# Mutating a nanobody against a Halomonadaceae nucleotidyltransferase domain protein

The target is a polymerase beta nucleotidyltransferase domain-containing protein from Halomonadaceae.

Target sequence: MTFGLPQEALSDIRQVLASTPGVEKVLIYGSRAKGTSRAGSDIDLVLFGKITDVDLSRLLDRLDQLNTPYLFDIIRYDEIDSDALLDHISRVGQRFDVDMANTSRSAAGPTQPHRD

Starting nanobody, numbered sequentially along the chain: QLQLVESGGGLVQAGGSLRLSCTASGSWFVMGWFRQGPGKEREFVAYIRRSSGSTYYADSVKGRFTISRDNAKNTLYLQMNSLKSEDTAVYYCAAISRDPSDDGTVWGKGTRVTVSS

Predicted structure:
Amino acid sequence: MTFGLPQEALSDIRQVLASTPGVEKVLIYGSRAKGTSRAGSDIDLVLFGKITDVDLSRLLDRLDQLNTPYLFDIIRYDEIDSDALLDHISRVGQRFDVDMANTSRSAAGPTQPHRD
Amino acid sequence: QLQLVESGGGLVQAGGSLRLSCTASGSWFVMGWFRQGPGKEREFVAYIRRSSGSTYYADSVKGRFTISRDNAKNTLYLQMNSLKSEDTAVYYCAAISRDPSDDGTVWGKGTRVTVSS
Repeated sequence: MTFGLPQEALSDIRQVLASTPGVEKVLIYGSRAKGTSRAGSDIDLVLFGKITDVDLSRLLDRLDQLNTPYLFDIIRYDEIDSDALLDHISRVGQRFDVDMANTSRSAAGPTQPHRD
Repeated sequence: QLQLVESGGGLVQAGGSLRLSCTASGSWFVMGWFRQGPGKEREFVAYIRRSSGSTYYADSVKGRFTISRDNAKNTLYLQMNSLKSEDTAVYYCAAISRDPSDDGTVWGKGTRVTVSS
């Protein structure tokens, strides 16, 4: 499991993100990025790029259509005005839109991403 | 991968001023400054968004510190005025990179600022 998510869910969510216009990078934050998540924990994602209100709405609809048991908290980085949230993302945010564990395919702990 | 190189740290007396620089090797979504004082956790100081130029500051530095950039040099600045002893820290440049190979936050090596009374 990566970020406490089954591979099937992870793959499906990444497909939806990849098909959304204007999304250039996605970081996961919150408890799943810290490795402290529980079964009911939200999937907290921050989107980078120029994403319109319409395309964000379509993204949310497509995520809902995956029929997963997860709740999504999706925000565009340019909308954040909370110092605490920005600090948190900078400390714990990990790349979500692609698999960063290229060489070993091992699940690195979400507290400190390891660069290849 | 994005590289960040800080400079401008040093020893300064309380009430004084100092200007930090951070040069980035590539494109970014957001750049900013964090700091880590002796025996403390790293804390947010300021950032600037590339797309809008919007800036944000920690409450502890509002009115005293100003973040700015020179796009031609791909360089970020932190102007620190009215320095206090509690501003003593290693200051780290940080960025969310546009480079597809970069993961979360890219960090510089840090530059030390010491404020003496």

All structures and binding changes described here are computational predictions, not measurements.

## 1. Y47F

The binder's Tyr47, which rests against Leu86 in a target helix, becomes phenylalanine. Modeling suggests that the binder loses affinity, so the starting design remains the parent, the sequence on which the next mutation is made. The variant has no reliable pose. The hydroxyl seems to matter, although the Leu86 contact does not explain why.

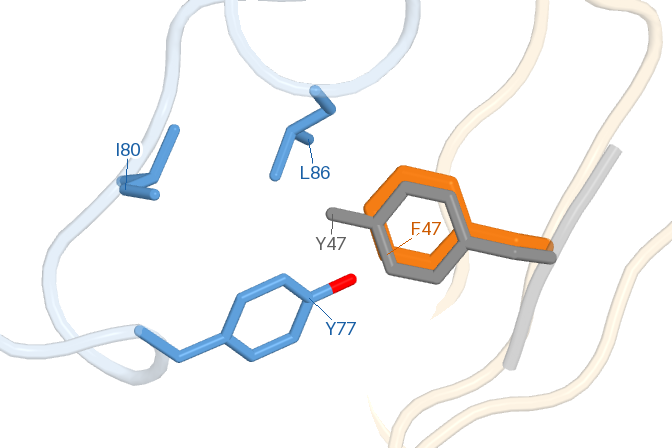
Y47F near target Tyr77, Ile80 and Leu86, with the old side chain gray, the new one orange and target residues blue. These views use one predicted model apiece and draw its polar contacts as dashes; the description keeps to bonds found in a majority of the models.

## 2. D103F

Phenylalanine replaces the binder's Asp103, which hydrogen-bonds to the backbone of target Arg95 and touches Met100, both loop residues. The model estimates that binding is greatly diminished. No convincing complex emerges, perhaps because the ring adds bulk and cannot accept the aspartate's hydrogen bond.

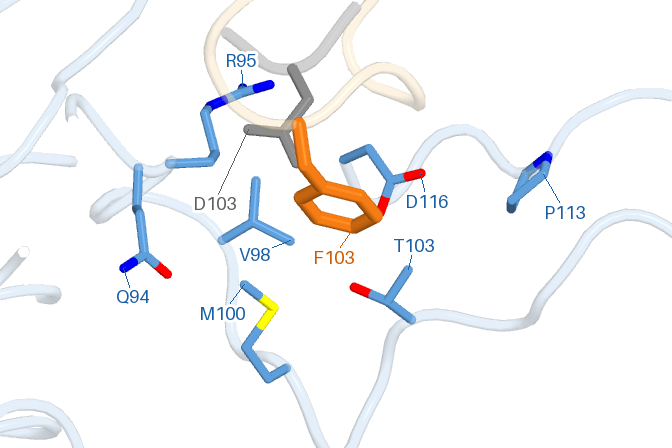
D103F beside target Gln94, Arg95 and Met100.

## 3. R98A

The binder's Arg98, which forms a salt bridge with Glu24 on a target strand, is shortened to alanine. Predicted binding is much weaker. The binder can no longer be placed with confidence, suggesting that the charge pair helps anchor it.

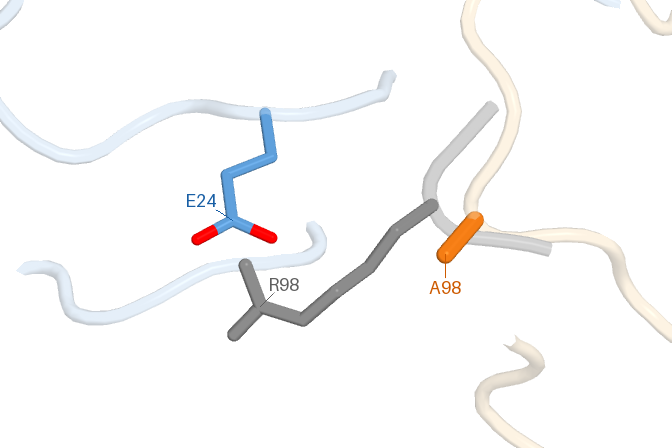
R98A with target Glu24.

## 4. D103M

This round puts methionine in place of the binder's Asp103, the partner of target Arg95 and Met100. Modeling indicates a large loss of affinity. The pose is uncertain, but a flexible hydrophobic chain apparently substitutes for the small polar carboxylate no more successfully than a ring does.

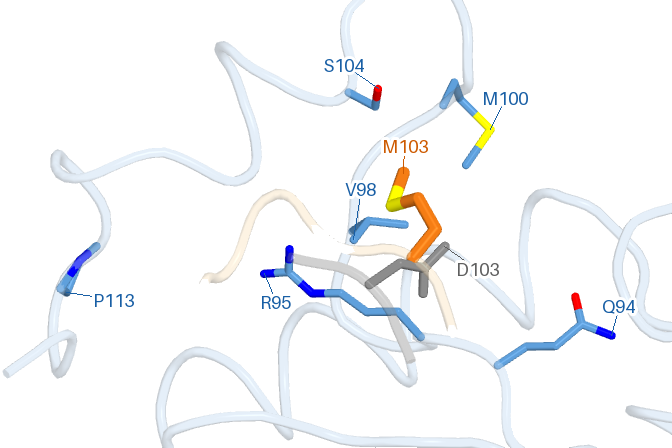
D103M among target Arg95, Val98 and Met100.

## 5. S97R

Arginine replaces Ser97 in the binder's third complementarity-determining region (CDR3), where the serine's backbone hydrogen-bonds to target Lys25. By the model's estimate, binding falls sharply. No dependable pose is found. A long cationic side chain may crowd the loop or repel the lysine, disturbing even a contact made through the backbone.

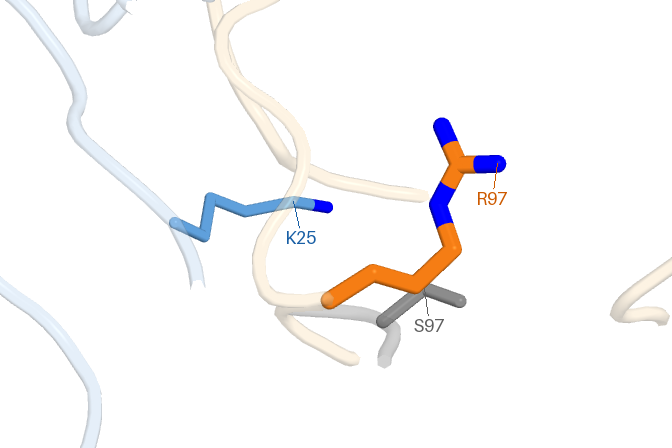
S97R laid onto the parent's pose, beside target Lys25.

## 6. P100Q

The binder's Pro100, whose backbone hydrogen-bonds to target Arg95, becomes glutamine. Binding is expected to be far weaker. The new contacts cannot be assigned reliably. Proline restricts backbone rotation, so it plausibly holds CDR3 in a shape that suits the target.

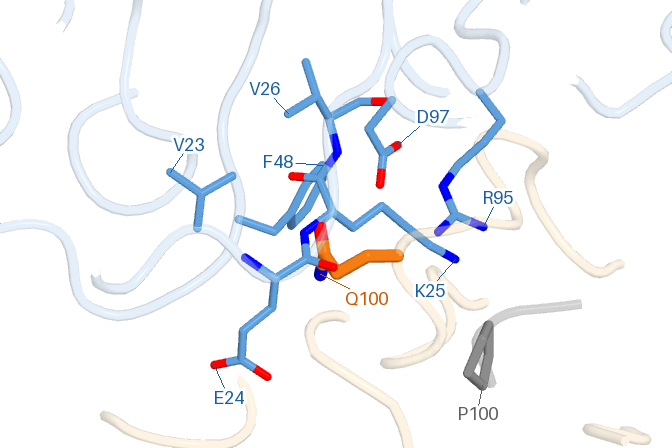
P100Q superimposed on the parent's pose, near target Glu24, Lys25 and Arg95.

## 7. Y56A

Alanine replaces the binder's Tyr56, which lies against Asp81 in a target loop. Modeling suggests that the binder roughly retains its affinity, and the parent is kept.

Ala56 only grazes target Asp83. Binder Phe34 loses contact with target Asp87, and binder Arg49 loses its bond to the backbone of target Tyr77. However, binder Asp59 no longer sits near the like-charged Asp83, and that relief may offset the losses.

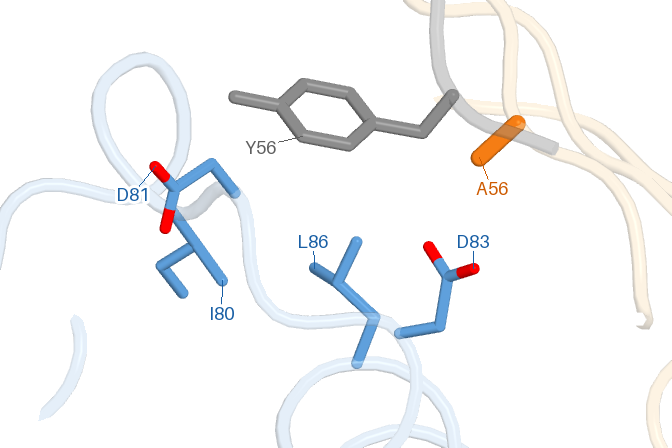
Y56A with target Ile80, Asp81, Asp83 and Leu86.

## 8. F29S

The binder's Phe29, nestled against target strand residues Glu24, Lys25 and Phe48, becomes serine. The model estimates a steep drop in binding. It finds no trustworthy arrangement of the two proteins, probably because a small polar group cannot cover the surface that the ring buries.

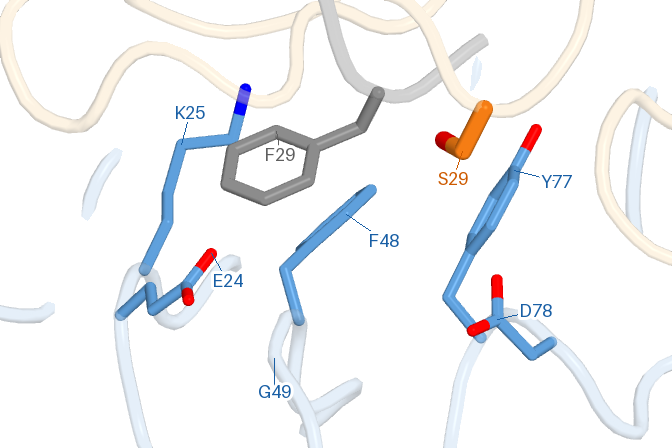
F29S near target Glu24, Lys25, Phe48 and Tyr77.

## 9. V30I

Isoleucine adds one carbon to the binder's Val30, which touches the target's helical Tyr77. Predicted binding is stronger, and this variant becomes the parent.

Ile30 keeps the Tyr77 contact and reaches target Leu86. Elsewhere, binder Phe29 trades target Lys25 for Tyr77, binder Ser51 gains a hydrogen bond to that tyrosine, and binder Ile96 meets target Leu27. Binder Arg49 loses its hold on Tyr77, but fuller hydrophobic packing seems to outweigh this.

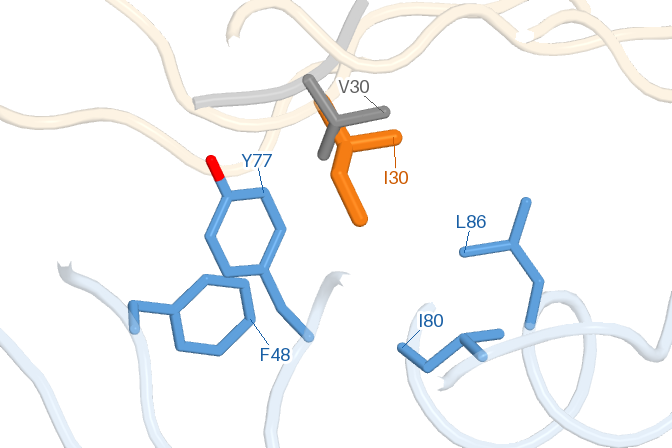
V30I among target Phe48, Tyr77, Ile80 and Leu86.

## 10. R49K

The binder's Arg49, which now leans on target Asp78 and hydrogen-bonds to its backbone, becomes lysine. Modeling suggests that the binder gains affinity, and R49K is carried forward with V30I.

Lys49 bonds to the backbones of target Tyr77, Asp78 and Ile80. Binder Tyr56 also gains a bond to the Ile80 backbone, while binder Trp107 loses contact with target Ser90. The new bonds may help, or this site may simply prefer something less bulky than arginine.

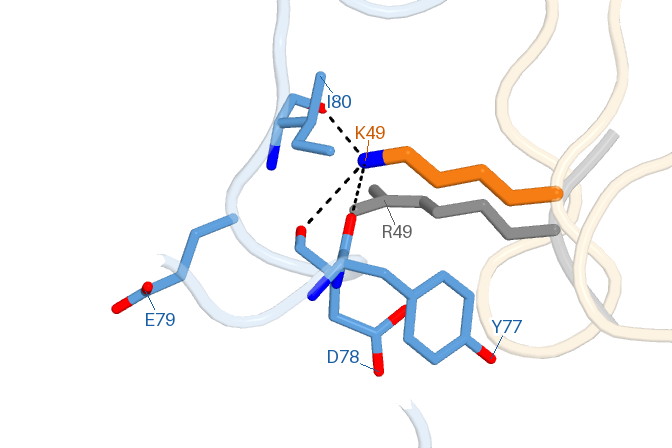
R49K beside target Tyr77, Asp78, Glu79 and Ile80.

## 11. D102V

Valine replaces the binder's Asp102, whose backbone hydrogen-bonds to target Lys25 and Arg95. The model estimates that binding is severely diminished. No pose is well supported. Branched valine may distort the loop, and it removes a negative charge near two basic target residues.

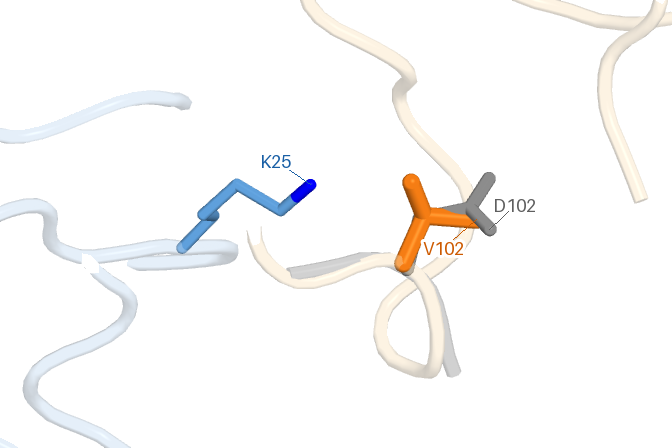
D102V with target Lys25.

## 12. D103Y

Tyrosine replaces the binder's Asp103, which in this parent bonds to the backbone of target Arg95 and touches both Arg95 and Met100. Computed binding is much weaker.

Tyr103 still lies against Arg95, but bonds to it only backbone to backbone. The Met100 contact disappears, as does the bond from binder Asp102 to Arg95. Together with phenylalanine and methionine, tyrosine suggests that large uncharged residues cannot sustain the network around this aspartate.

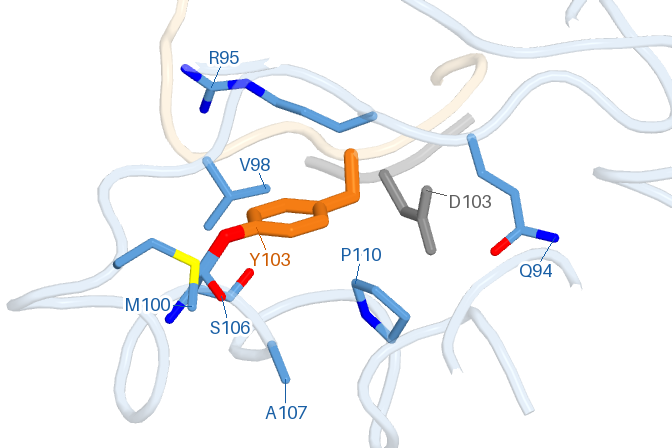
D103Y near target Gln94, Arg95, Val98 and Met100.

## 13. F29Q

The binder's Phe29, now seated against target Glu24, Phe48 and Tyr77, becomes glutamine. Modeling points to a large loss of affinity. The binder's placement is again uncertain. Since glutamine is longer than serine yet also fares badly, the site probably needs a hydrophobic or aromatic face as well as reach.

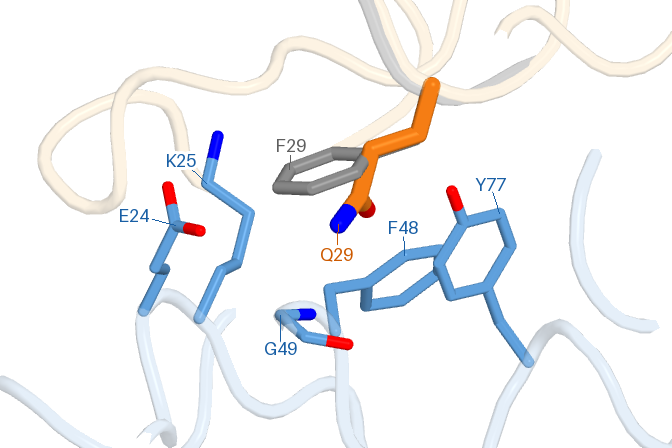
F29Q laid onto the parent's pose, near target Glu24, Phe48 and Tyr77.

## 14. D99R

Arginine reverses the charge of the binder's Asp99, whose backbone hydrogen-bonds to target Lys25. The model estimates that the mutation greatly reduces binding.

Arg99 keeps that bond, and binder Phe29 and Tyr56 gain contacts with target Lys25 and Asp83, respectively. However, binder Arg42 loses its backbone bond to target Arg91, and binder Asp103 loses its bond to target Arg95 and its contact with Met100. The local contact does not explain the result; the charge reversal may shift the loop and the wider interface.

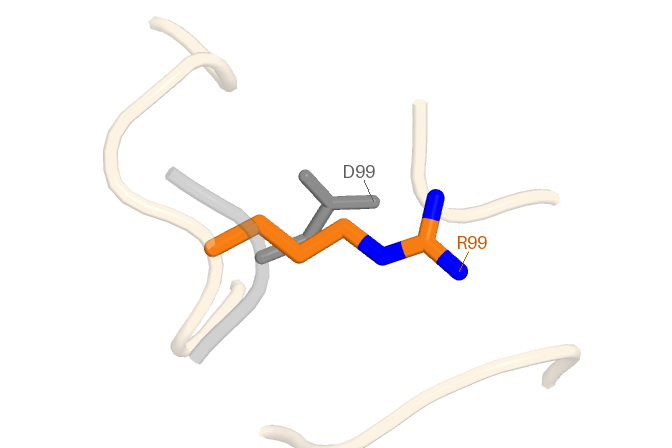
D99R, with no target residue close enough to be drawn.

## 15. K49L

Leucine replaces the binder's Lys49, the hydrogen-bond donor to the backbones of target Tyr77, Asp78 and Ile80. Binding is predicted to be stronger, and Leu49 passes into the parent.

The leucine only brushes those residues and target Leu86. Binder Ser51 gains a bond from its backbone to Tyr77 and loses its bond to Asp78, while binder Asp103 stops resting against target Arg95. The lysine's bonds thus appear dispensable. A compact nonpolar residue may fit while avoiding the cost of stripping water from a charge.

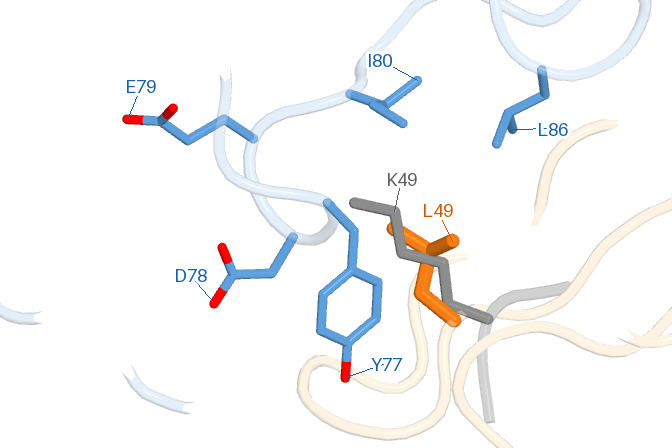
K49L among target Tyr77, Asp78, Ile80 and Leu86.

## 16. S51G

The binder's Ser51, which hydrogen-bonds to target Tyr77 through both backbone and side chain, becomes glycine. Modeling suggests that the binder loses affinity, so the parent stands.

Gly51 retains only the backbone bond, and binder Asp103 shifts its packing from target Met100 to Arg95. The missing hydroxyl and added flexibility are both plausible causes.

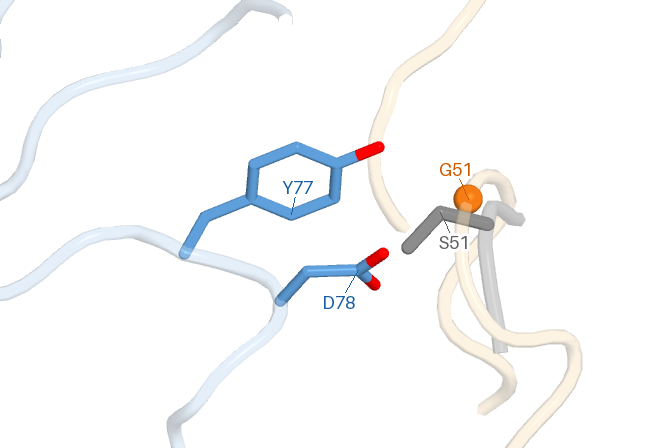
S51G beside target Tyr77 and Asp78.

## The final design and what the target favors

The best design comes from round 15 and differs from the start by V30I and R49L. Its interface is confidently modeled, and its predicted binding is far stronger than that of the starting nanobody.

Final sequence: QLQLVESGGGLVQAGGSLRLSCTASGSWFIMGWFRQGPGKEREFVAYILRSSGSTYYADSVKGRFTISRDNAKNTLYLQMNSLKSEDTAVYYCAAISRDPSDDGTVWGKGTRVTVSS

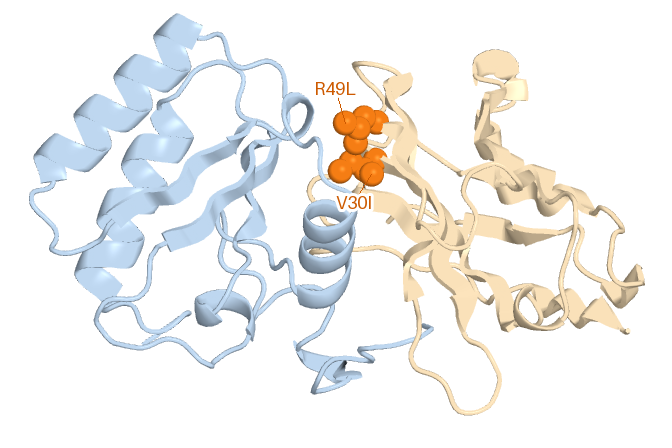
The final complex, with the target pale blue, the binder pale orange and the side chains that differ from the start as orange spheres.

The predictions favor hydrophobic cover over target Leu27, Phe48 and Tyr77, supplied by the binder's aromatic Phe29 and aliphatic Ile30 and Ile96. At binder position 49 they prefer leucine to lysine, and lysine to arginine, even though leucine gives up hydrogen bonds. They also favor keeping the hydroxyls of binder Ser51 and Tyr47, which in the final complex bond to target Tyr77 and Ser90, respectively. Binder position 56 tolerates alanine, at least in the starting design.

Against target Glu24, Lys25 and Arg95, the predictions favor leaving CDR3 intact: Arg98 for the salt bridge, small Ser97 and rigid Pro100 probably for shape, and aspartates at 99, 102 and 103. The binder changes to avoid are polar residues at 29, bulky uncharged residues at 103 and added arginines at 97 or 99. Even where this loop touches the target only through its backbone, every substitution tried carries a large predicted cost.